Mutations in a minibinder against a VOC family protein

The starting design is a helical minibinder of 65 residues, modelled against a VOC family protein from Pseudomonadota. Its fourth helix lies against a largely helical patch of the target, with its second and third helices, the loop between them and its C-terminal tail around it. Structures and binding changes here are computed, not measured, and the changes reflect how a prediction model rates each interface.

Target sequence: MSFVRGIEHIALTVPNIEEAEAFFIQAFDAEVLYRTLPKSADDQSGEQVGPINGMPHDNAQRAISMLRMGTGANLELIEVASPTGEPANISTLGPTHFSIVVDDIQAAGRAIRQAGGTMFDGPQECSGAESGPGNQLWFCHTPWKSLIEILQLPSEMTYREGATKTRYIPPASEQDANTPSSR

Starting design: MRYRVLEQLSDEELEAILDSEFFKKLPDAEEYKNDPESLNTVLRIVARVYYAERGDEDWERFPRR

Structure prediction before any mutation:
Amino acid sequence: MSFVRGIEHIALTVPNIEEAEAFFIQAFDAEVLYRTLPKSADDQSGEQVGPINGMPHDNAQRAISMLRMGTGANLELIEVASPTGEPANISTLGPTHFSIVVDDIQAAGRAIRQAGGTMFDGPQECSGAESGPGNQLWFCHTPWKSLIEILQLPSEMTYREGATKTRYIPPASEQDANTPSSR
Amino acid sequence: MRYRVLEQLSDEELEAILDSEFFKKLPDAEEYKNDPESLNTVLRIVARVYYAERGDEDWERFPRR
């Protein structure tokens, strides 16, 4: 029996919360649900929150927003006082990117570029277990160089023998998510 | 030293951009009108979107960062 219901959100450290909100709103039709830390509030120092979340004592969280994209999981944006290091690339240890499912990968690419993002070579056909008519991937950078993958997945995956779950793909609409088909 | 989008816009352009549907979708959009630093930051994207939506090839005059 499982007590886990899934990944609830991904967090992304950003250099400026207002710029990041505008980017995700334009590129992915995101909605800001709330701000757990509005920019008008005092910074929360690493001395204060480090025991809770590991913030270094010489840094601070400055602004925090929770976003929703489509019918999928949540995205948390965190502006810190002193951003450190380079944005992760595909070879960086730890999370390097996250993926967003879209209905039209070419339209998504246009929206990303209009919002100031840049597209890598692609779209690329998915391969192996993920191959199928219309299944494509395409990587991009946000204006501040965070790595995001966009996916178009109209065709089913090929699962290993013995698999008991299928890949979660957010439904196309709230109506699809709420349709009680059960079976 | 930093590129400032706000200084690149005429008063008429700025008024039109701030009246756009995209700008109005931003959280607390009205508050940007009283905060030039925040306004300039979001204008890096908002101005670009404004011209791109209208088919104006000049949207590239607004750099990404």

Along binder helix 4, S38 hydrogen-bonds to target E18, I45 sits among target E19, A22, F23 and A115, and R48 reaches the backbone of target R113 and Q114. To one side, binder K25 and D28 form salt bridges with target D29 and R35, respectively. The binder's tail rests on target G116, P143 and W144. Each design below is compared with its parent, the best design up to that point.

K25S + Y32E is predicted to bind far more loosely than the parent. Binder K25 in helix 2 lies against target I25 as well as pairing with D29, and binder Y32 in helix 3 rests on target E18. The variant cannot be placed reliably, so its contacts are unknown. Serine cannot keep the salt bridge, and glutamate would put a negative charge beside target E18, so either mutation could be responsible.

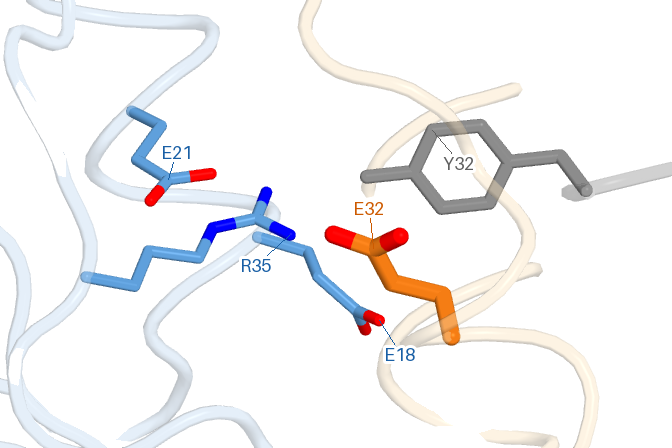
Y32E laid onto the parent's pose near target E18, E21 and R35, with the old side chain gray, the new one orange and the target's residues blue. Each close-up shows one of several predicted models, with close polar atoms joined by dashes; the text follows the consensus of the predictions, so the two can differ.

For the V42R variant, predicted affinity declines. In the parent, V42 on binder helix 4 sits against target E18. Arginine might seem a natural partner for that glutamate, but the model finds no dependable binding position for the variant. A long, charged side chain probably fits poorly in a space that suits a compact valine.

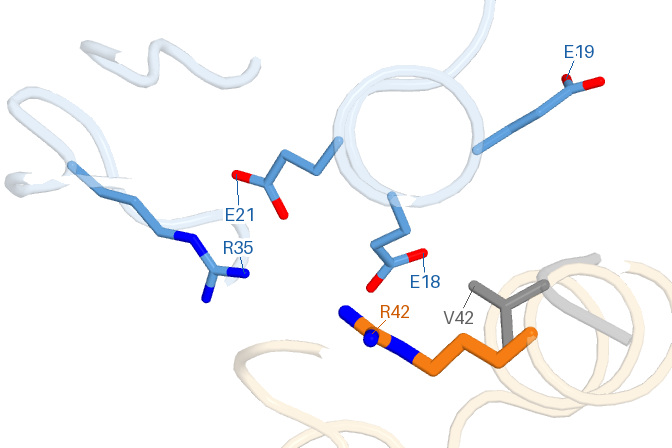
V42R laid onto the parent's pose, with target E18, E19, E21 and R35.

Predicted affinity for the target after P27Q + T41Q is greatly reduced. Binder P27, in the loop after helix 2, touches the hydrophobic target residues I25 and V32, while binder T41 on helix 4 meets target N16. The variant's placement is uncertain. Replacing proline would both loosen the loop and bring a polar amide to a nonpolar patch, though that effect cannot be separated from the longer side chain at position 41.

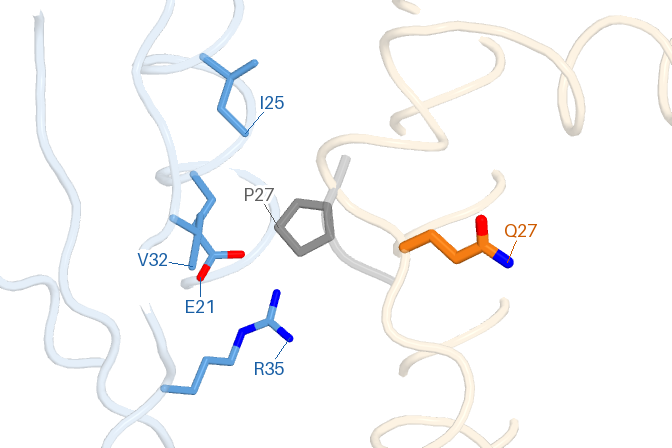
P27Q beside target E21, I25, V32 and R35.

Y32N + T41H sharply weakens modelled affinity. The mutations replace the binder residues that lie against target E18 and N16, respectively, and no trustworthy complex emerges. Asparagine offers much less surface than a tyrosine ring, and histidine is bulkier than threonine. Both positions are changed only alongside another mutation, so their individual importance remains open.

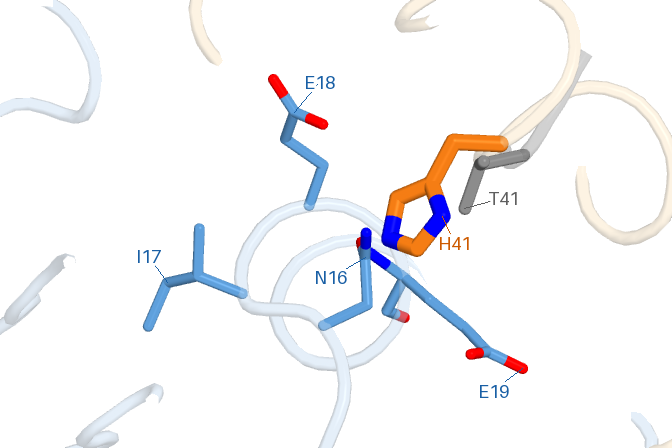
T41H laid onto the parent's pose, with target N16, I17, E18 and E19.

R64P is expected to bind more tightly than the parent. In the binder's tail, R64 touches target G116 and hydrogen-bonds to its backbone. Proline gives up that bond, keeps the contact with G116 and adds one with target P143. Its ring plausibly fits these target loops well while restricting the tail's motion, which would lower the cost of ordering the tail on binding. R64P is carried forward.

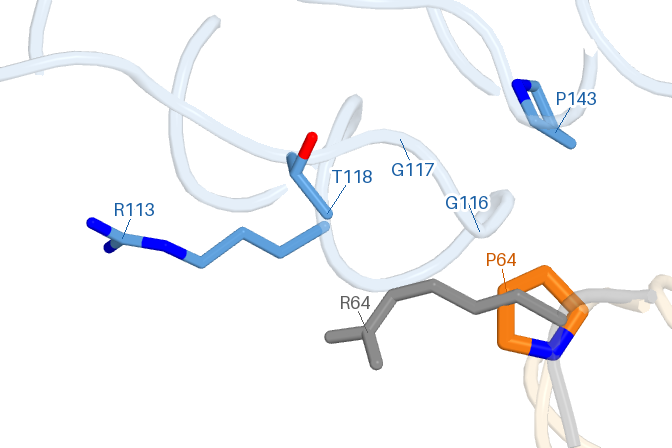
R64P with target R113, G116, G117, T118 and P143.

For the V49L variant, computed affinity improves. V49 on binder helix 4 touches target Q26, whereas leucine reaches target Q114 and A115 as well. Nearby, binder F22 gains a backbone hydrogen bond to target Q26 and leaves target I25, against which binder K25 and P27 settle, and binder T41 loses target N16. The slightly longer side chain seems to fill space between the target's helices. The parent now carries V49L + R64P.

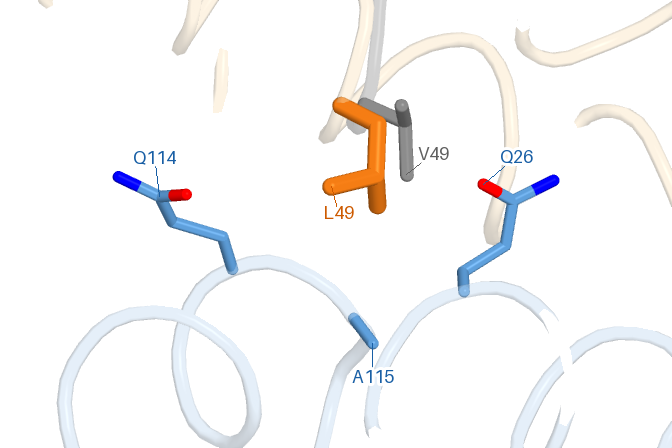
V49L with target Q26, Q114 and A115.

Predicted affinity after R48K falls steeply. Binder R48 on helix 4 hydrogen-bonds to the backbone of target R113 and Q114, at the end of a helix, and lies along Q114 and G116. The lysine variant has no reliable placement. Positive charge alone is apparently insufficient here, perhaps because lysine lacks arginine's broad, flat guanidinium group, which can donate hydrogen bonds in several directions.

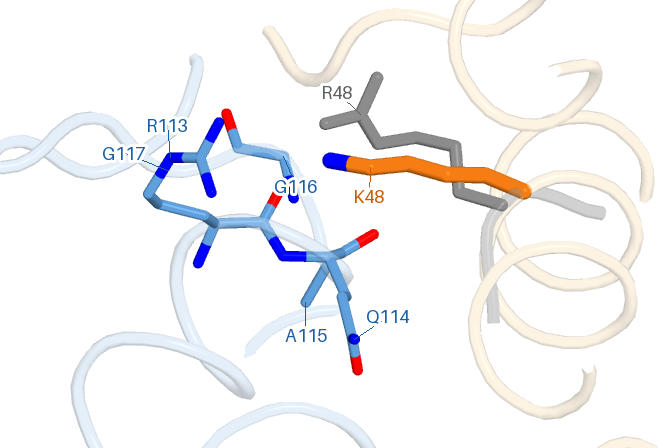
R48K laid onto the parent's pose, with target R113 through G117.

R48Q greatly weakens predicted affinity for the target. Glutamine keeps the hydrogen bonds to the backbone of target R113 and Q114 and still rests on Q114, but it no longer reaches G116. Binder W59, which in this parent lies against target R113 and Q114, loses those contacts, and binder P64 leaves target P143. This suggests that arginine does more than hydrogen-bond, and may help seat the binder's tail.

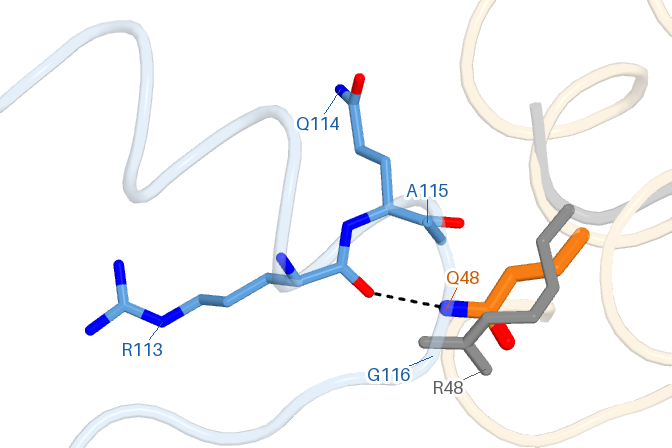
R48Q with target R113, Q114, A115 and G116.

R65M is modelled as a looser binder than the parent. The binder's terminal R65 forms a salt bridge with target E19 and lies across target P143 and W144, while methionine only grazes P143. Binder R44 takes up a salt bridge with E19, but binder V42 loses target A22 and binder W59 loses target R113 and Q114. Arginine appears to suit this site by supplying both a charge for the glutamate and a flat surface for the rings.

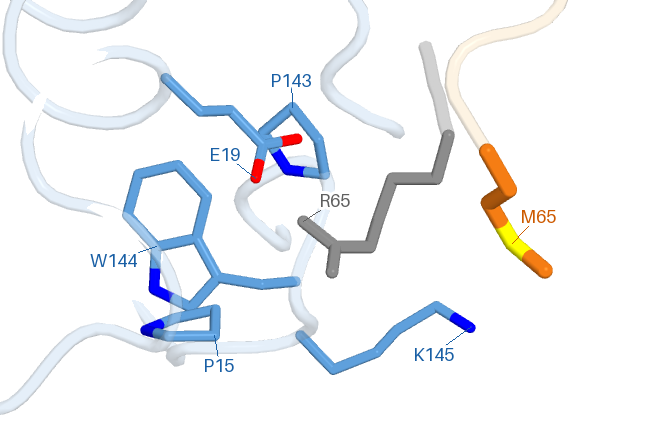
R65M with target P15, E19, P143, W144 and K145.

For the R48Y variant, expected affinity declines sharply. The model cannot settle on a complex once binder R48, with its bonds to the backbone of target R113 and Q114, is replaced. A rigid ring ending in a hydroxyl probably cannot follow arginine's path to that backbone, so a large, flat side chain is not enough by itself.

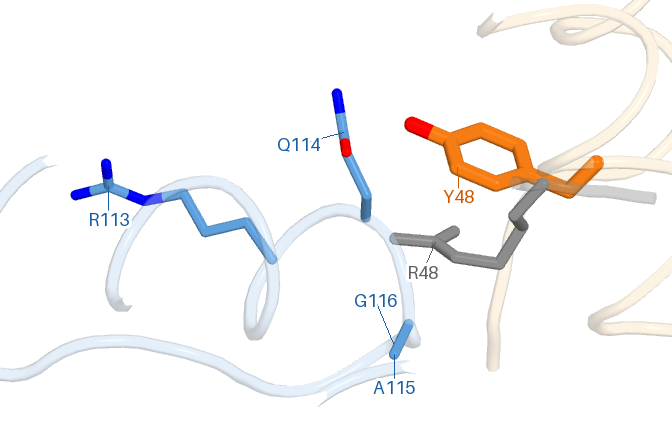
R48Y with target R113, Q114, A115 and G116.

Computed affinity after F22E + L49V is improved. On binder helix 2, E22 keeps the backbone hydrogen bond to target Q26 but drops the packing that phenylalanine makes there. The restored V49 touches target Q26 and A115 without reaching Q114. Binder V46 gains target Q26, and binder P27 loses target I25. This design differs from the earlier R64P design only by F22E and ranks above it, so F22E is favorable when valine is at position 49. The contacts do not clearly explain why, although a polar residue may suit this edge of the interface. The parent becomes the starting design with F22E + R64P.

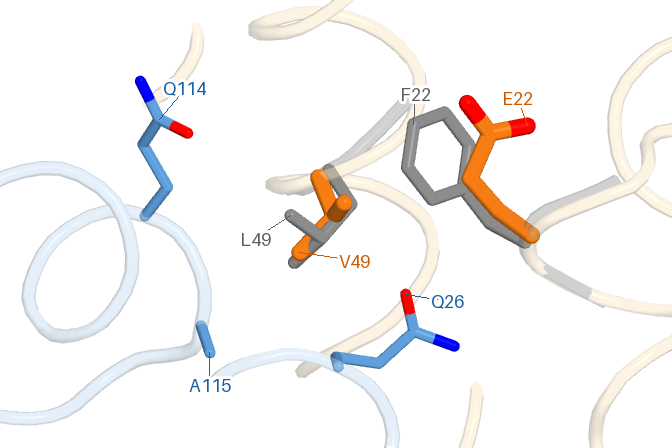
L49V and F22E with target Q26, Q114 and A115.

L26V weakens predicted affinity. Binder L26, in the loop after helix 2, fits against target A22 and I25, whereas valine only brushes I25 and Q26. Binder P27 regains target I25 and binder D28 moves away from the like charge of target E21, but binder V42 loses target A22. Valine is also hydrophobic, so the likely problem is its shorter reach.

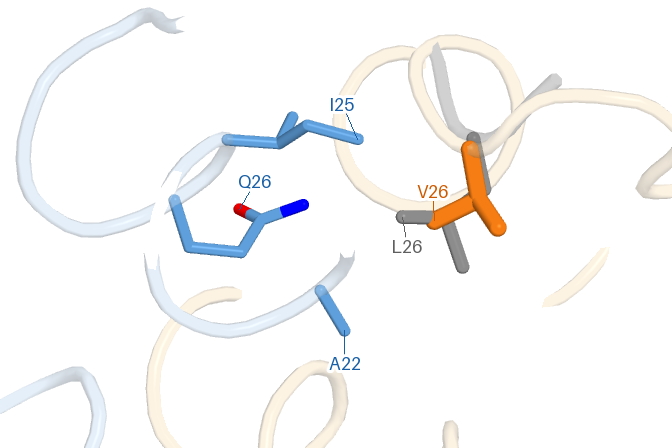
L26V with target A22, I25 and Q26.

V49W is predicted to bind more loosely than the parent. Tryptophan keeps valine's contacts with target Q26 and A115 and adds A111 and Q114, and binder E53 gains a hydrogen bond to target Q114. However, binder V46 comes off target Q26, and binder R48 no longer lies along target Q114. The large ring seems to gain its contacts at its neighbors' expense, overfilling a site that accepts leucine in an earlier parent.

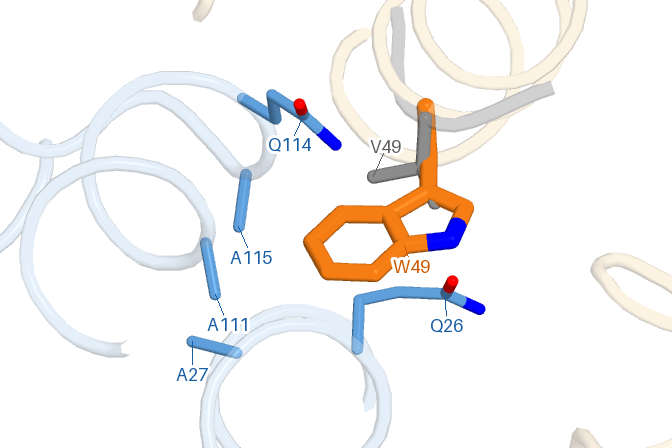
V49W with target Q26, A27, A111, Q114 and A115.

For R48Q, now made in the F22E + R64P parent, modelled affinity declines. Here glutamine loses the backbone hydrogen bonds and makes only marginal contact with target R113, Q114 and G116. Binder W59 again comes away from target R113 and Q114. That loss in both backgrounds supports the idea that arginine helps organize this part of the interface.

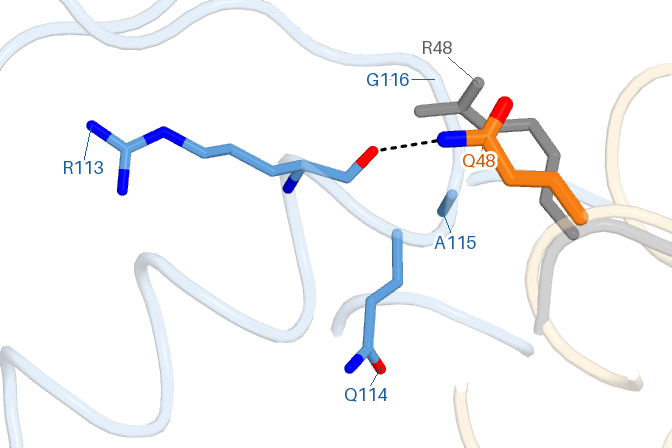
R48Q beside target R113, Q114, A115 and G116.

Expected affinity after D19E + W59F is essentially unchanged. Position 19 in binder helix 1 has no persistent contact with the target as either aspartate or glutamate. In the binder's tail, phenylalanine keeps tryptophan's contact with target Q114 and loses the one with R113. A smaller aromatic ring appears to be tolerated, at least in this pairing. Neither mutation is carried forward.

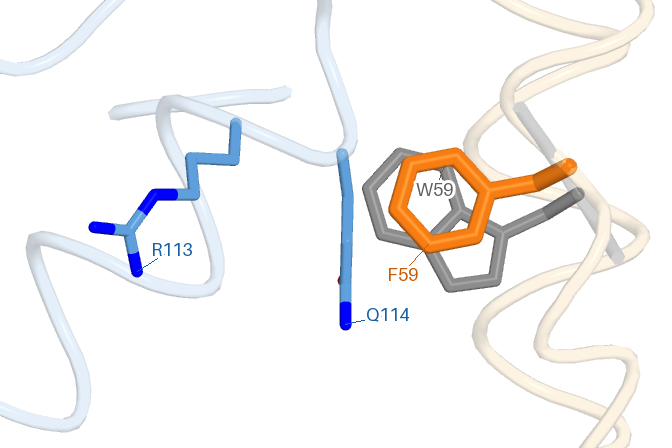
W59F with target R113 and Q114.

E22K + K25R leaves predicted affinity about as it is. Binder position 22 keeps its backbone hydrogen bond to target Q26 despite the charge reversal, as might be expected for a main-chain interaction. Binder R25 lies against target I25 and pairs with target D29 just as lysine does, while binder V46 loses target Q26. Unless the mutations offset each other, the sign of the charge at 22 matters little and either basic residue serves at 25. The parent is retained.

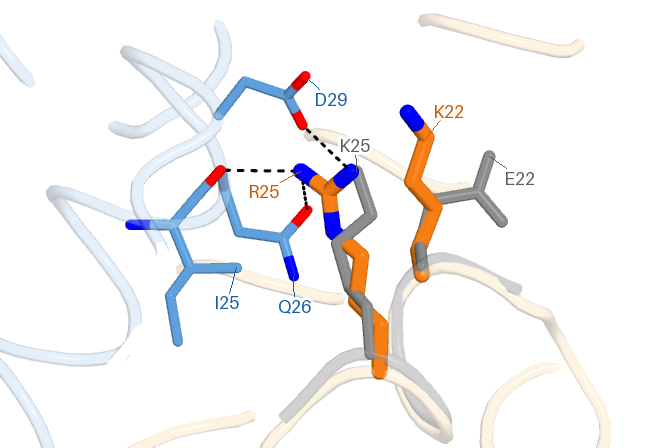
K25R and E22K with target I25, Q26 and D29.

V42K is computed to be a looser binder than the parent. Lysine forms a salt bridge with target E18 but gives up valine's close fit against E18 and A22. Around it, binder T41 meets target E18, binder P27 regains target I25, binder D28 moves away from target E21, and binder V46 loses target Q26. Together with V42R, this suggests that compact nonpolar contact is worth more here than a charge pair, whose partners must shed water to meet.

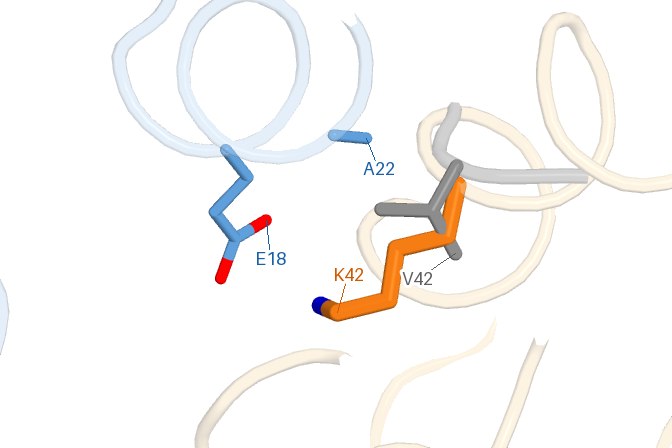
V42K with target E18 and A22.

The best design overall carries F22E + R64P. It is predicted to bind far better than the starting design, and its interface is modelled with confidence.

Final design: MRYRVLEQLSDEELEAILDSEEFKKLPDAEEYKNDPESLNTVLRIVARVYYAERGDEDWERFPPR

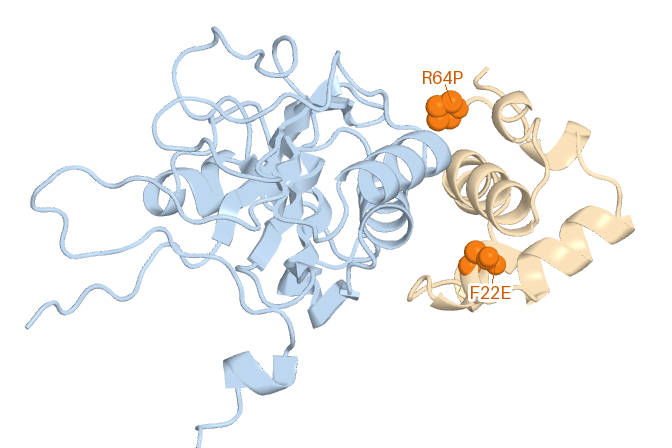
The whole final complex, with the target pale blue, the binder pale orange and the side chains changed by F22E and R64P as orange spheres.

The predictions favor a binder whose helix 4 presents modestly sized nonpolar side chains. Binder V42, I45, V46 and V49 cover the surface around target E18, A22, F23, Q26 and A115, although I45 and V46 are not varied here. Position 42 fares better with valine than with a long basic residue, and position 49 accepts valine or leucine but fares worse with tryptophan. The clearest preference is for arginine at binder position 48, facing the backbone of target R113 and Q114, where lysine, glutamine and tyrosine all lower predicted affinity.

Around that core, the predictions favor leucine over valine at binder position 26 to reach target A22 and I25, proline at 64 against target G116 and P143, and arginine at 65 against target E19, P143 and W144. Binder position 22 does better with glutamate than phenylalanine and seems to accept lysine, position 25 appears to take either lysine or arginine opposite target D29, and position 59 appears to tolerate a smaller aromatic ring. Binder P27, Y32 and T41 are safest kept, though the evidence comes only from paired mutations. The changes to avoid are those that shorten a well-seated hydrophobic side chain such as L26, trade close packing for a salt bridge, or add enough bulk to displace neighboring contacts.